The starting design is a nanobody set against the EIIA component of an ascorbate-specific phosphotransferase system from Atopobiaceae.

Target sequence: MADSQKFAFQDMLKVENIQILDSVQDWREGVRVSLDPLVKGGYAEQRYADNVVKDIESVGPYVVLTDDIALIHARPEEGAIKTQMGLLLLRKPVQFEGSDSCVTLLFALSAEDPNSHVDAIKVLATFCMDESKVARLKESETPEEIYHLLIAESEATDRAGESVLSASE

Starting nanobody: EVQLVESGGGLVQAGGSLRLSCAASGSVGSIKVAGWYRQAPGKQRVVVASIFGNGETIYSNSVKGRFTISRDNAKNTVYLQMNSLKPEDTAVYYCWLFDSSLPFYWGQGTQVTVSS

A model of the two together, with the target as the first chain:
Amino acid sequence: MADSQKFAFQDMLKVENIQILDSVQDWREGVRVSLDPLVKGGYAEQRYADNVVKDIESVGPYVVLTDDIALIHARPEEGAIKTQMGLLLLRKPVQFEGSDSCVTLLFALSAEDPNSHVDAIKVLATFCMDESKVARLKESETPEEIYHLLIAESEATDRAGESVLSASE
Amino acid sequence: EVQLVESGGGLVQAGGSLRLSCAASGSVGSIKVAGWYRQAPGKQRVVVASIFGNGETIYSNSVKGRFTISRDNAKNTVYLQMNSLKPEDTAVYYCWLFDSSLPFYWGQGTQVTVSS
């Protein structure tokens, strides 16, 4: 019963939540800009972005996953309303305080409950495993291109999961 | 507050095996995703294996068929069985986990060195 609400990745991501910018002034702006579509869309409260910044200042750059990728998120009680994802692609990377990594892909996540975002984390993990997939995202010229790449990866991930289960038969 | 402790690294000859362990302690909720990433000198961090709450696993192409991720929820422990090791597997291996409480938790890493 706990997982009766299944969120397909394509229900969590909309083209209007994908942004391409040349640069941001610093990592704090990167956090706020990456989350802005989620706040405007009612998926996260205004304070959510402030809380992510405070969390990073307090405990360090936990959001940085790989050299190119960060997952901008905080705990649900810090202002998440509904599960939704966004992405900010920066042409010029930003460096998070306390990390040597230079990040160009800031995935934004608001997660309302523990089960609603697993598919998003699964897709994100495939990019963290494969530098060529990251390079394809970084070359994108429009939010629509990025959207289609992410949806295609979600569909490939679903097929891989089905293949594993079938092979065990 | 969650702490992760990796163990099981070491020096091994090519073709050999190692088993890495990652014990989670503290206020661990229900683990939804766990994994291992590695970073070789001068290289980017890459995730090599992940295991999800439903038991599903995914692997990078470089380790598929040689590495197996598993977990023991009763012990809050995640394992990485590494077989048929190659010199290119030489790296610091880090455990990570994601539970319902966010944020991601990271271990301190364990060195694996594979001699030719």
């Amino acid at each position: 019963m706990a997982d009766s609400q299944k969120f397909a990745f394509q229900d969590m991501l909309k083209v209007e939540n994908i942004q391409i910018l040349d640069s941001v002034q610093d990592w704090r702006e990167g956090v706020r800009v990456s989350l802005d579509p989620l706040v405007k869309g009612g998926y996260a409260e205004q304070r959510y972005a402030d809380n992510v910044v405070k969390d990073i200042e307090s405990v360090g750059p936990y959001v940085v996953l790989t050299d190119d990728i960060a997952l901008i998120h905080a705990r649900p009680e810090e202002g998440a309303i509904k599960t939704q994802m966004g992405l900010l692609l920066l042409r010029k990377p930003v460096q998070f305080e306390g990390s040597d990594s230079c990040v160009t892909l800031l995935f934004a996540l608001s997660a309302e409950d523990p089960n609603s975002h697993v598919d998003a984390i699964k897709v994100l993990a495939t990019f963290c495993m494969d530098e060529s997939k990251v390079a394809r995202l970084k070359e994108s010229e429009t939010p629509e291109e990025i959207y289609h790449l992410l949806i295609a990866e979600s569909e490939a991930t679903d097929r891989a999961g089905e293949s594993v289960l079938s092979a065990s038969e | 507050e969650v702490q992760l402790v990796e163990s099981g690294g070491g020096l091994v000859q090519a073709g050999g095996s190692l088993r890495l362990s990652c014990a989670a302690s503290g206020s661990v909720g229900s683990i939804k995703v766990a994994g291992w990433y590695r970073q070789a000198p001068g290289k980017q961090r890459v995730v090599v294996a992940s295991i999800f709450g439903n038991g599903e696993t995914i692997y990078s192409n470089s380790v598929k068929g040689r590495f197996t991720i598993s977990r023991d929820n009763a012990k809050n422990t995640v394992y990485l069985q590494m077989n048929s090791l190659k010199p290119e597997d030489t790296a610091v291996y880090y455990c990570w986990l994601f539970d319902s409480s966010l944020p991601f938790y990271w271990g301190q890493g364990t060195q694996v060195t594979v001699s030719s």

Numbering runs sequentially along each chain, not by an antibody scheme. All structures and changes in binding here come from computation, not measurement.

The binder's CDR1 and CDR2 face a helical surface, where Val33 meets target Ile121, Phe52 lies against target Lys122, Glu56 forms a salt bridge with that lysine, and Ile58 touches target Met129. In CDR3, Phe98 covers target His117 and Ile121, while Leu102, Pro103 and Phe104 reach a mostly loop-built patch of target Tyr62, Leu65, Leu71 and His73. Framework Val47 makes a backbone hydrogen bond with target Cys128.

Each design edits the reference, meaning the best binder so far, and is compared with it.

Is any binding penalty predicted from Tyr105Arg?

Result: None, and no bonus either. Tyr105 in CDR3 has no stable contact, and arginine only grazes target Val59, so the position seems peripheral. Binder Phe52 picks up target Val118, but the starting design remains the reference.

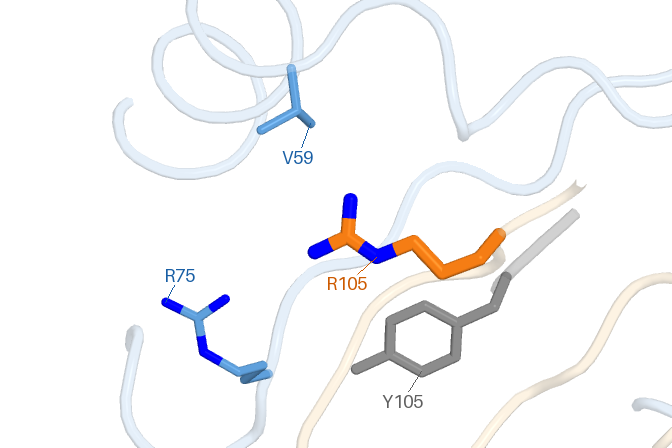
Tyr105Arg near target Val59 and Arg75, with the old side chain gray, the new one orange and target residues blue. In every panel, a dashed line is a polar contact in that particular model; the discussion ignores those that don't recur across predictions.

Does Ile58Leu weaken or strengthen the modelled grip?

Result: It strengthens it. Isoleucine at this CDR2 position touches target Met129, while leucine also reaches Lys122. Branching farther from the backbone probably lets it meet the lysine's hydrocarbon stem. Leu58 joins the reference.

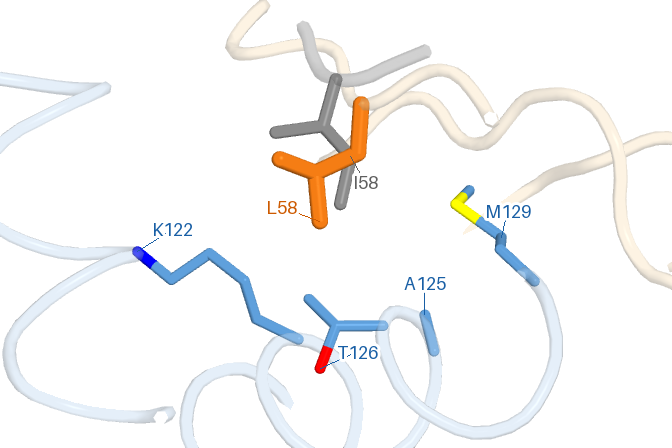
Ile58Leu with target Lys122, Ala125, Thr126 and Met129.

Do Phe52Met and Leu58Val together tend to improve or spoil predicted binding?

Result: They spoil it badly. In the reference, Phe52 covers target Val118, Ile121 and Lys122, and Leu58 spans Lys122 and Met129. The variant cannot be placed reliably. Shrinking both may leave too little nonpolar cover on the helix, though their effects are not separated.

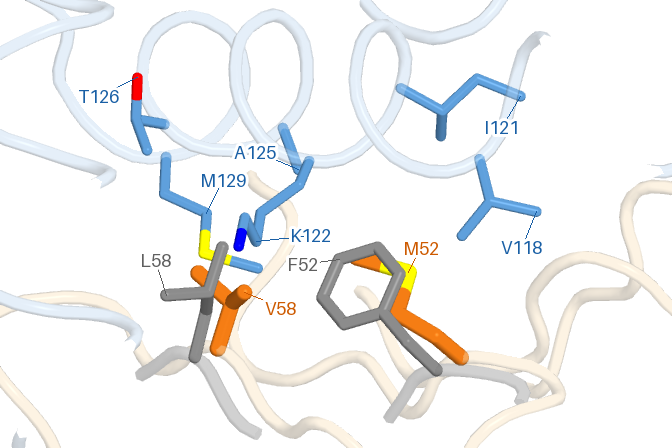
Phe52Met and Leu58Val with target Val118, Ile121, Lys122 and Met129.

Is Ser101Ala expected to be affinity-enhancing, affinity-reducing or affinity-neutral?

Result: Affinity-neutral. Serine and alanine at this CDR3 position both just brush target Arg75, suggesting that the hydroxyl contributes little. The reference keeps serine.

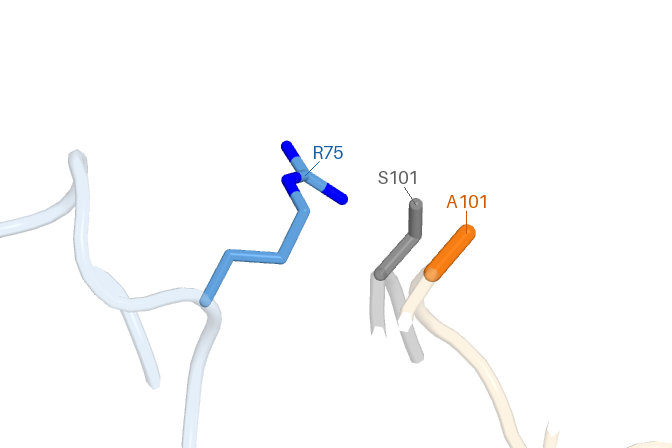
Ser101Ala beside target Arg75.

Would the Glu56Ile variant be predicted to bind more weakly than the reference, or more strongly?

Result: Much more weakly. Glu56 in CDR2 pairs with target Lys122, and the isoleucine variant has no dependable placement. A hydrocarbon cannot balance the lysine's charge, which likely explains the loss.

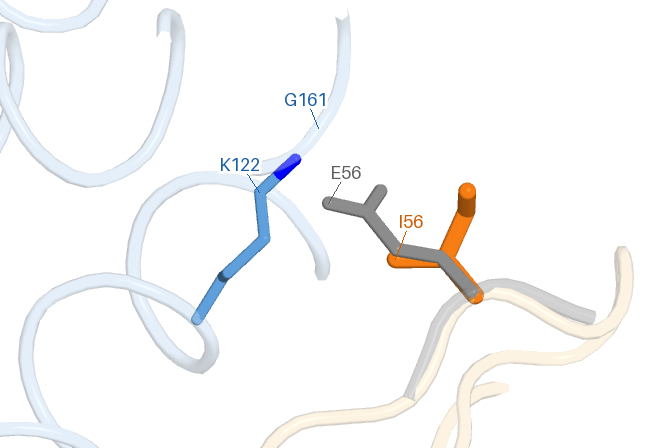
Glu56Ile, laid onto the earlier design's pose, with target Lys122 and Gly161.

What is the computed binding outcome of Ser101Arg?

Result: A reduction. Arginine, like serine, only skims target Arg75, and binder Ser60 loses contact with target Met129. Repulsion between the arginines is possible, but such faint contact does not establish it. The edit is set aside.

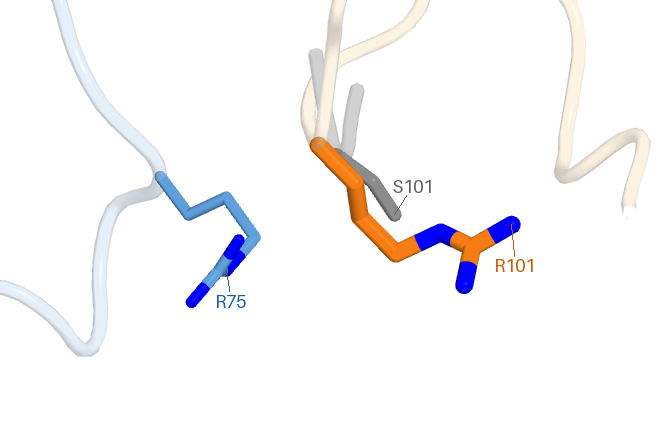
Ser101Arg beside target Arg75.

Does Glu56Phe carry a predicted binding penalty?

Result: Yes, a large one. The salt bridge to target Lys122 is removed, and the binder's position becomes uncertain. Aromatic rings can associate with lysine, but here a ring appears to be a poor substitute for a carboxylate.

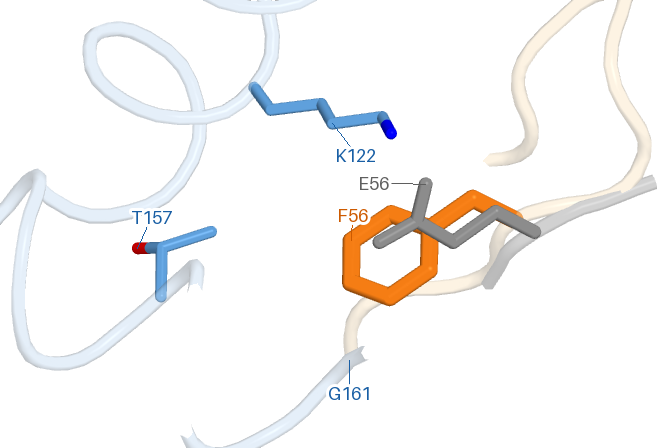
Glu56Phe with target Lys122, Thr157 and Gly161.

Do Val33Leu and Leu102Ser together loosen or tighten the modelled grip?

Result: They loosen it greatly. In the reference, Val33 nestles against target Val118 and Ile121, and Leu102 against target Tyr62. The variant has no trustworthy pose. Leucine might crowd the helix, or serine might give up useful nonpolar contact; neither can be singled out.

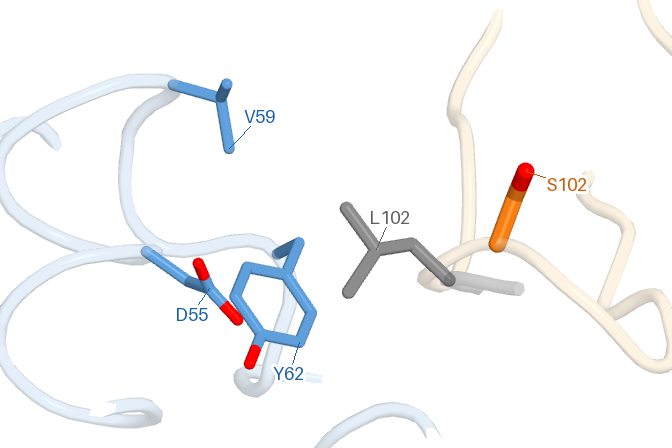
Leu102Ser with target Asp55, Val59 and Tyr62.

Is Phe98Arg likely to improve or spoil computed binding?

Result: It spoils it severely. The CDR3 phenylalanine rests against target His73, His117 and Ile121, whereas arginine offers a hydrogen bond to His117. That bond apparently cannot repay the loss of a broad nonpolar face.

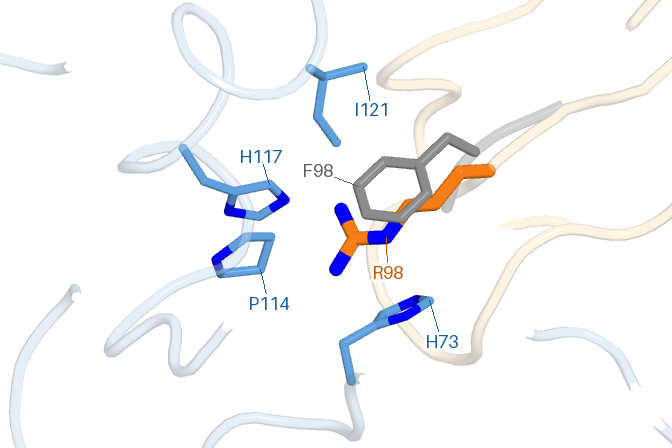
Phe98Arg with target His73, Pro114, His117 and Ile121.

How does the prediction class Tyr59Gly: affinity-enhancing, affinity-reducing or affinity-neutral?

Result: Affinity-reducing. Both residues make only marginal contact with target Met129, so contacts do not explain the drop. Glycine's flexibility may unsettle the CDR2 stretch carrying Glu56 and Leu58.

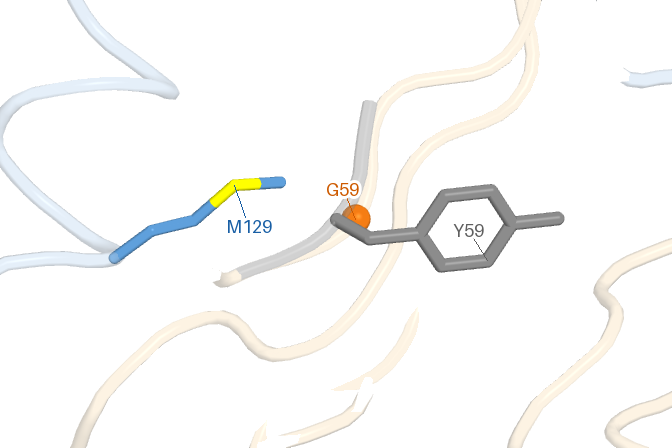
Tyr59Gly beside target Met129.

Would the Glu56Tyr variant be a weaker or a stronger binder in the model?

Result: Far weaker. The charge pairing with target Lys122 goes, and no reliable arrangement emerges. Tyrosine can hydrogen-bond, yet fares like isoleucine and phenylalanine, pointing to negative charge as what this position needs.

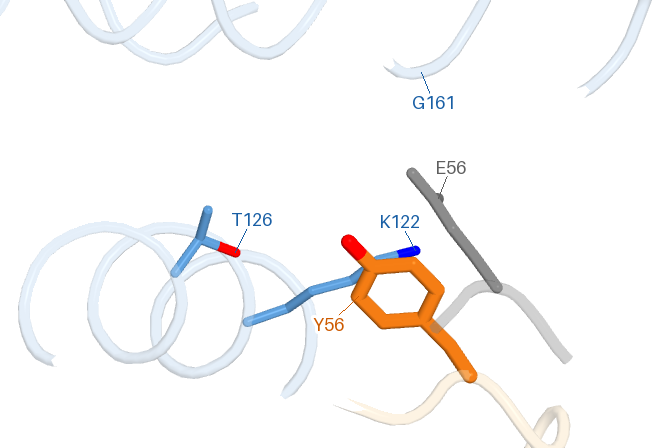
Glu56Tyr with target Lys122, Thr126 and Gly161.

What happens to predicted binding with Phe52Ile and Leu58Gly?

Result: A steep reduction. The original pair covers target Val118, Ile121, Lys122 and Met129, while the variant's placement is unresolved. Glycine removes a side chain and isoleucine is shorter than the ring, so lost cover is plausible, though blame cannot be divided.

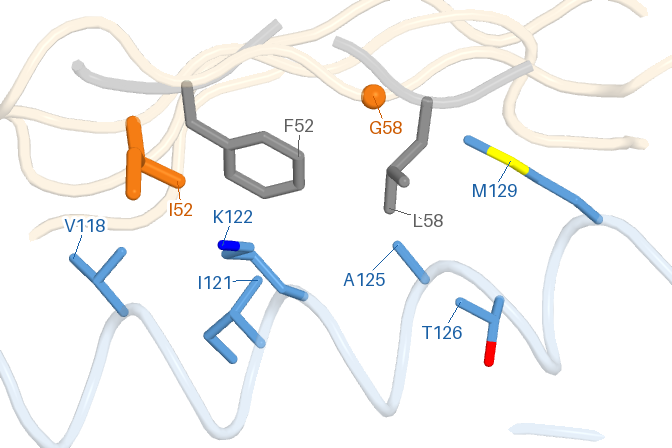
Phe52Ile and Leu58Gly with target Val118, Ile121, Lys122 and Met129.

Is any binding penalty expected from Pro103Arg?

Result: None; the prediction is a large bonus. Arginine keeps proline's contact with target Tyr62, and neighbouring binder Leu102 gains target His117. The long side chain may lie well against the tyrosine ring while letting CDR3 resettle. The gain comes despite the like charge of nearby target Arg75, and Arg103 enters the reference.

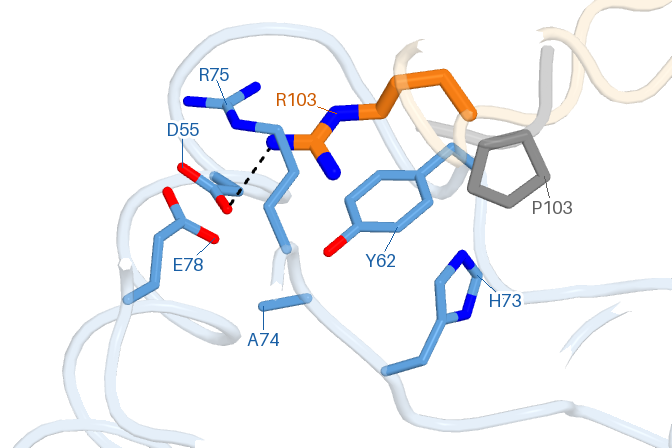
Pro103Arg with target Asp55, Tyr62, Arg75 and Glu78.

Does Arg103Val weaken or strengthen the predicted hold on the target?

Result: It weakens it. Valine ends the like-charge encounter with target Arg75 but makes no lasting contact, giving up Tyr62. Binder Phe104 also loses target Leu71. Valine is probably too short or wrongly shaped to reach the tyrosine.

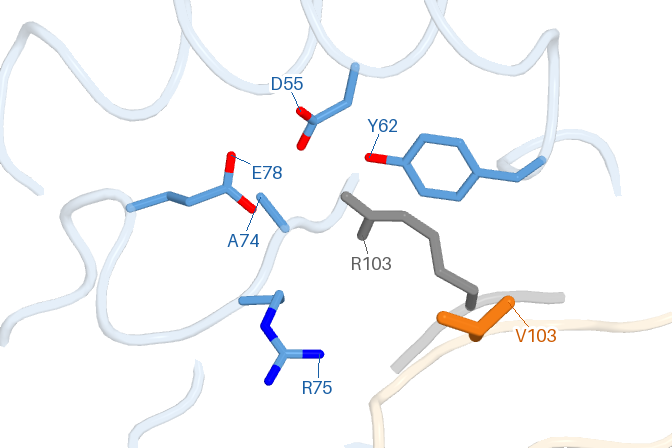
Arg103Val with target Asp55, Tyr62, Arg75 and Glu78.

Does Arg103Gly tend to improve or spoil modelled binding?

Result: It spoils it heavily. Without the side chain that lies against target Tyr62, the binder cannot be positioned with confidence. Glycine may also make CDR3 too mobile, which would explain a larger loss than with valine.

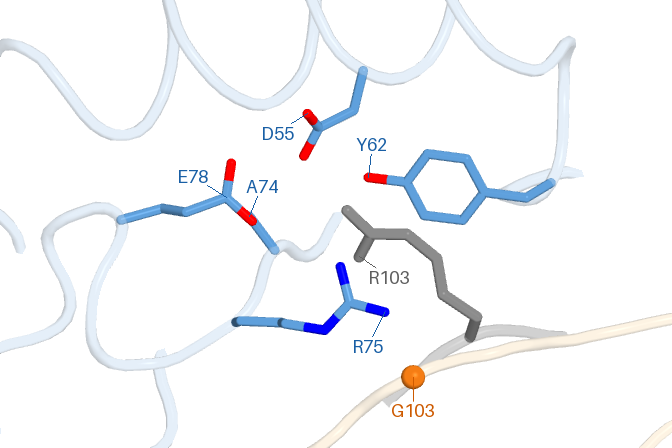
Arg103Gly with target Asp55, Tyr62, Arg75 and Glu78.

Is Phe52Met alone predicted to enhance affinity, reduce it or leave it unchanged?

Result: It leaves it about unchanged, and Phe52 stays. Methionine retains target Lys122 but not Val118, and binder Phe104 slips from target Leu71. This tolerance casts suspicion on Leu58Val in the earlier pairing, although that design also lacked Arg103.

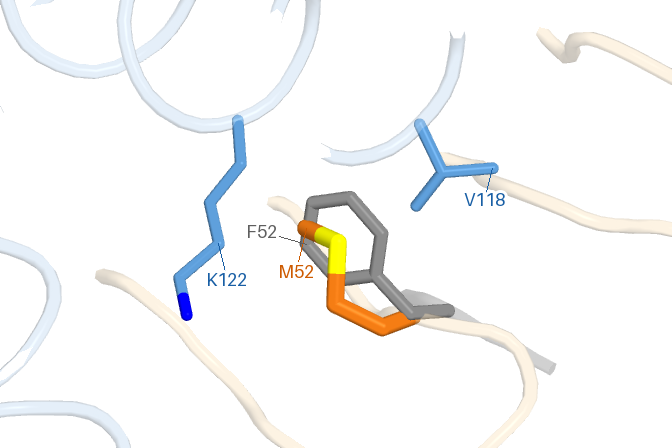
Phe52Met with target Val118 and Lys122.

Would a variant with Lys32Leu and Ser101Arg be expected to bind more weakly or more strongly than the reference?

Result: More strongly, and both edits are kept. In CDR1, lysine hardly reaches target Val118, whereas leucine settles against it, a good nonpolar match. Position 101 still only grazes target Arg75, and binder Gln44 gains a backbone hydrogen bond to target Glu131. Since Ser101Arg alone hurt an earlier reference, Leu32 is the likelier contributor, but it is never tested alone.

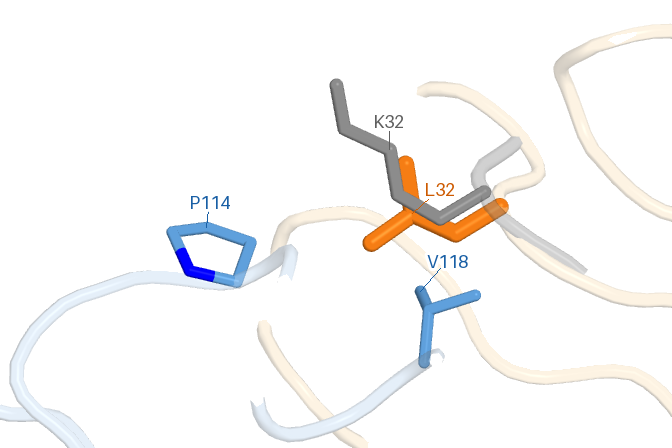
Lys32Leu with target Pro114 and Val118.

The best design overall carries Lys32Leu, Ile58Leu, Ser101Arg and Pro103Arg. It is predicted to bind far better than the start, with a confidently modelled interface.

Final nanobody: EVQLVESGGGLVQAGGSLRLSCAASGSVGSILVAGWYRQAPGKQRVVVASIFGNGETLYSNSVKGRFTISRDNAKNTVYLQMNSLKPEDTAVYYCWLFDSRLRFYWGQGTQVTVSS

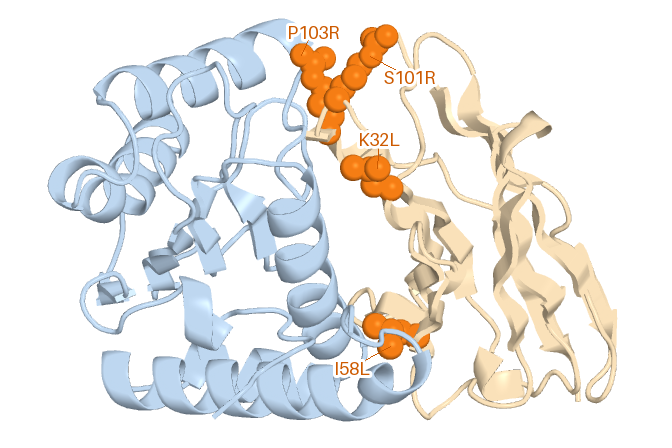
The final complex, with the target pale blue, the binder pale orange and side chains that differ from the start as orange spheres.

On the target's helical face, the predictions favor nonpolar cover around a charge pair. Binder Glu56 supplies the negative partner for target Lys122, with Leu58 and either phenylalanine or methionine at 52 lying against that lysine. Binder Leu32 and Val33 meet target Val118, and the ring of Phe98 covers target His117 and Ile121.

On the loop patch, they favor the long Arg103 against target Tyr62. Beside it, binder Leu102 and Phe104 make backbone hydrogen bonds with target His73 and Tyr62, respectively. Binder Phe104, Trp96 and Trp106 gather around target Leu65, while framework Arg45 and Val47 engage target Asp67 and Cys128; these binder positions are never edited, so their importance is inferred from contacts alone.

The predictions argue against uncharged replacements at binder position 56, arginine at 98, valine or glycine at 103, glycine at 59, and shrinking 52 and 58 together. Pairing Val33Leu with Leu102Ser is also unfavorable, while the edits tried at 101 and 105 show no gain on their own.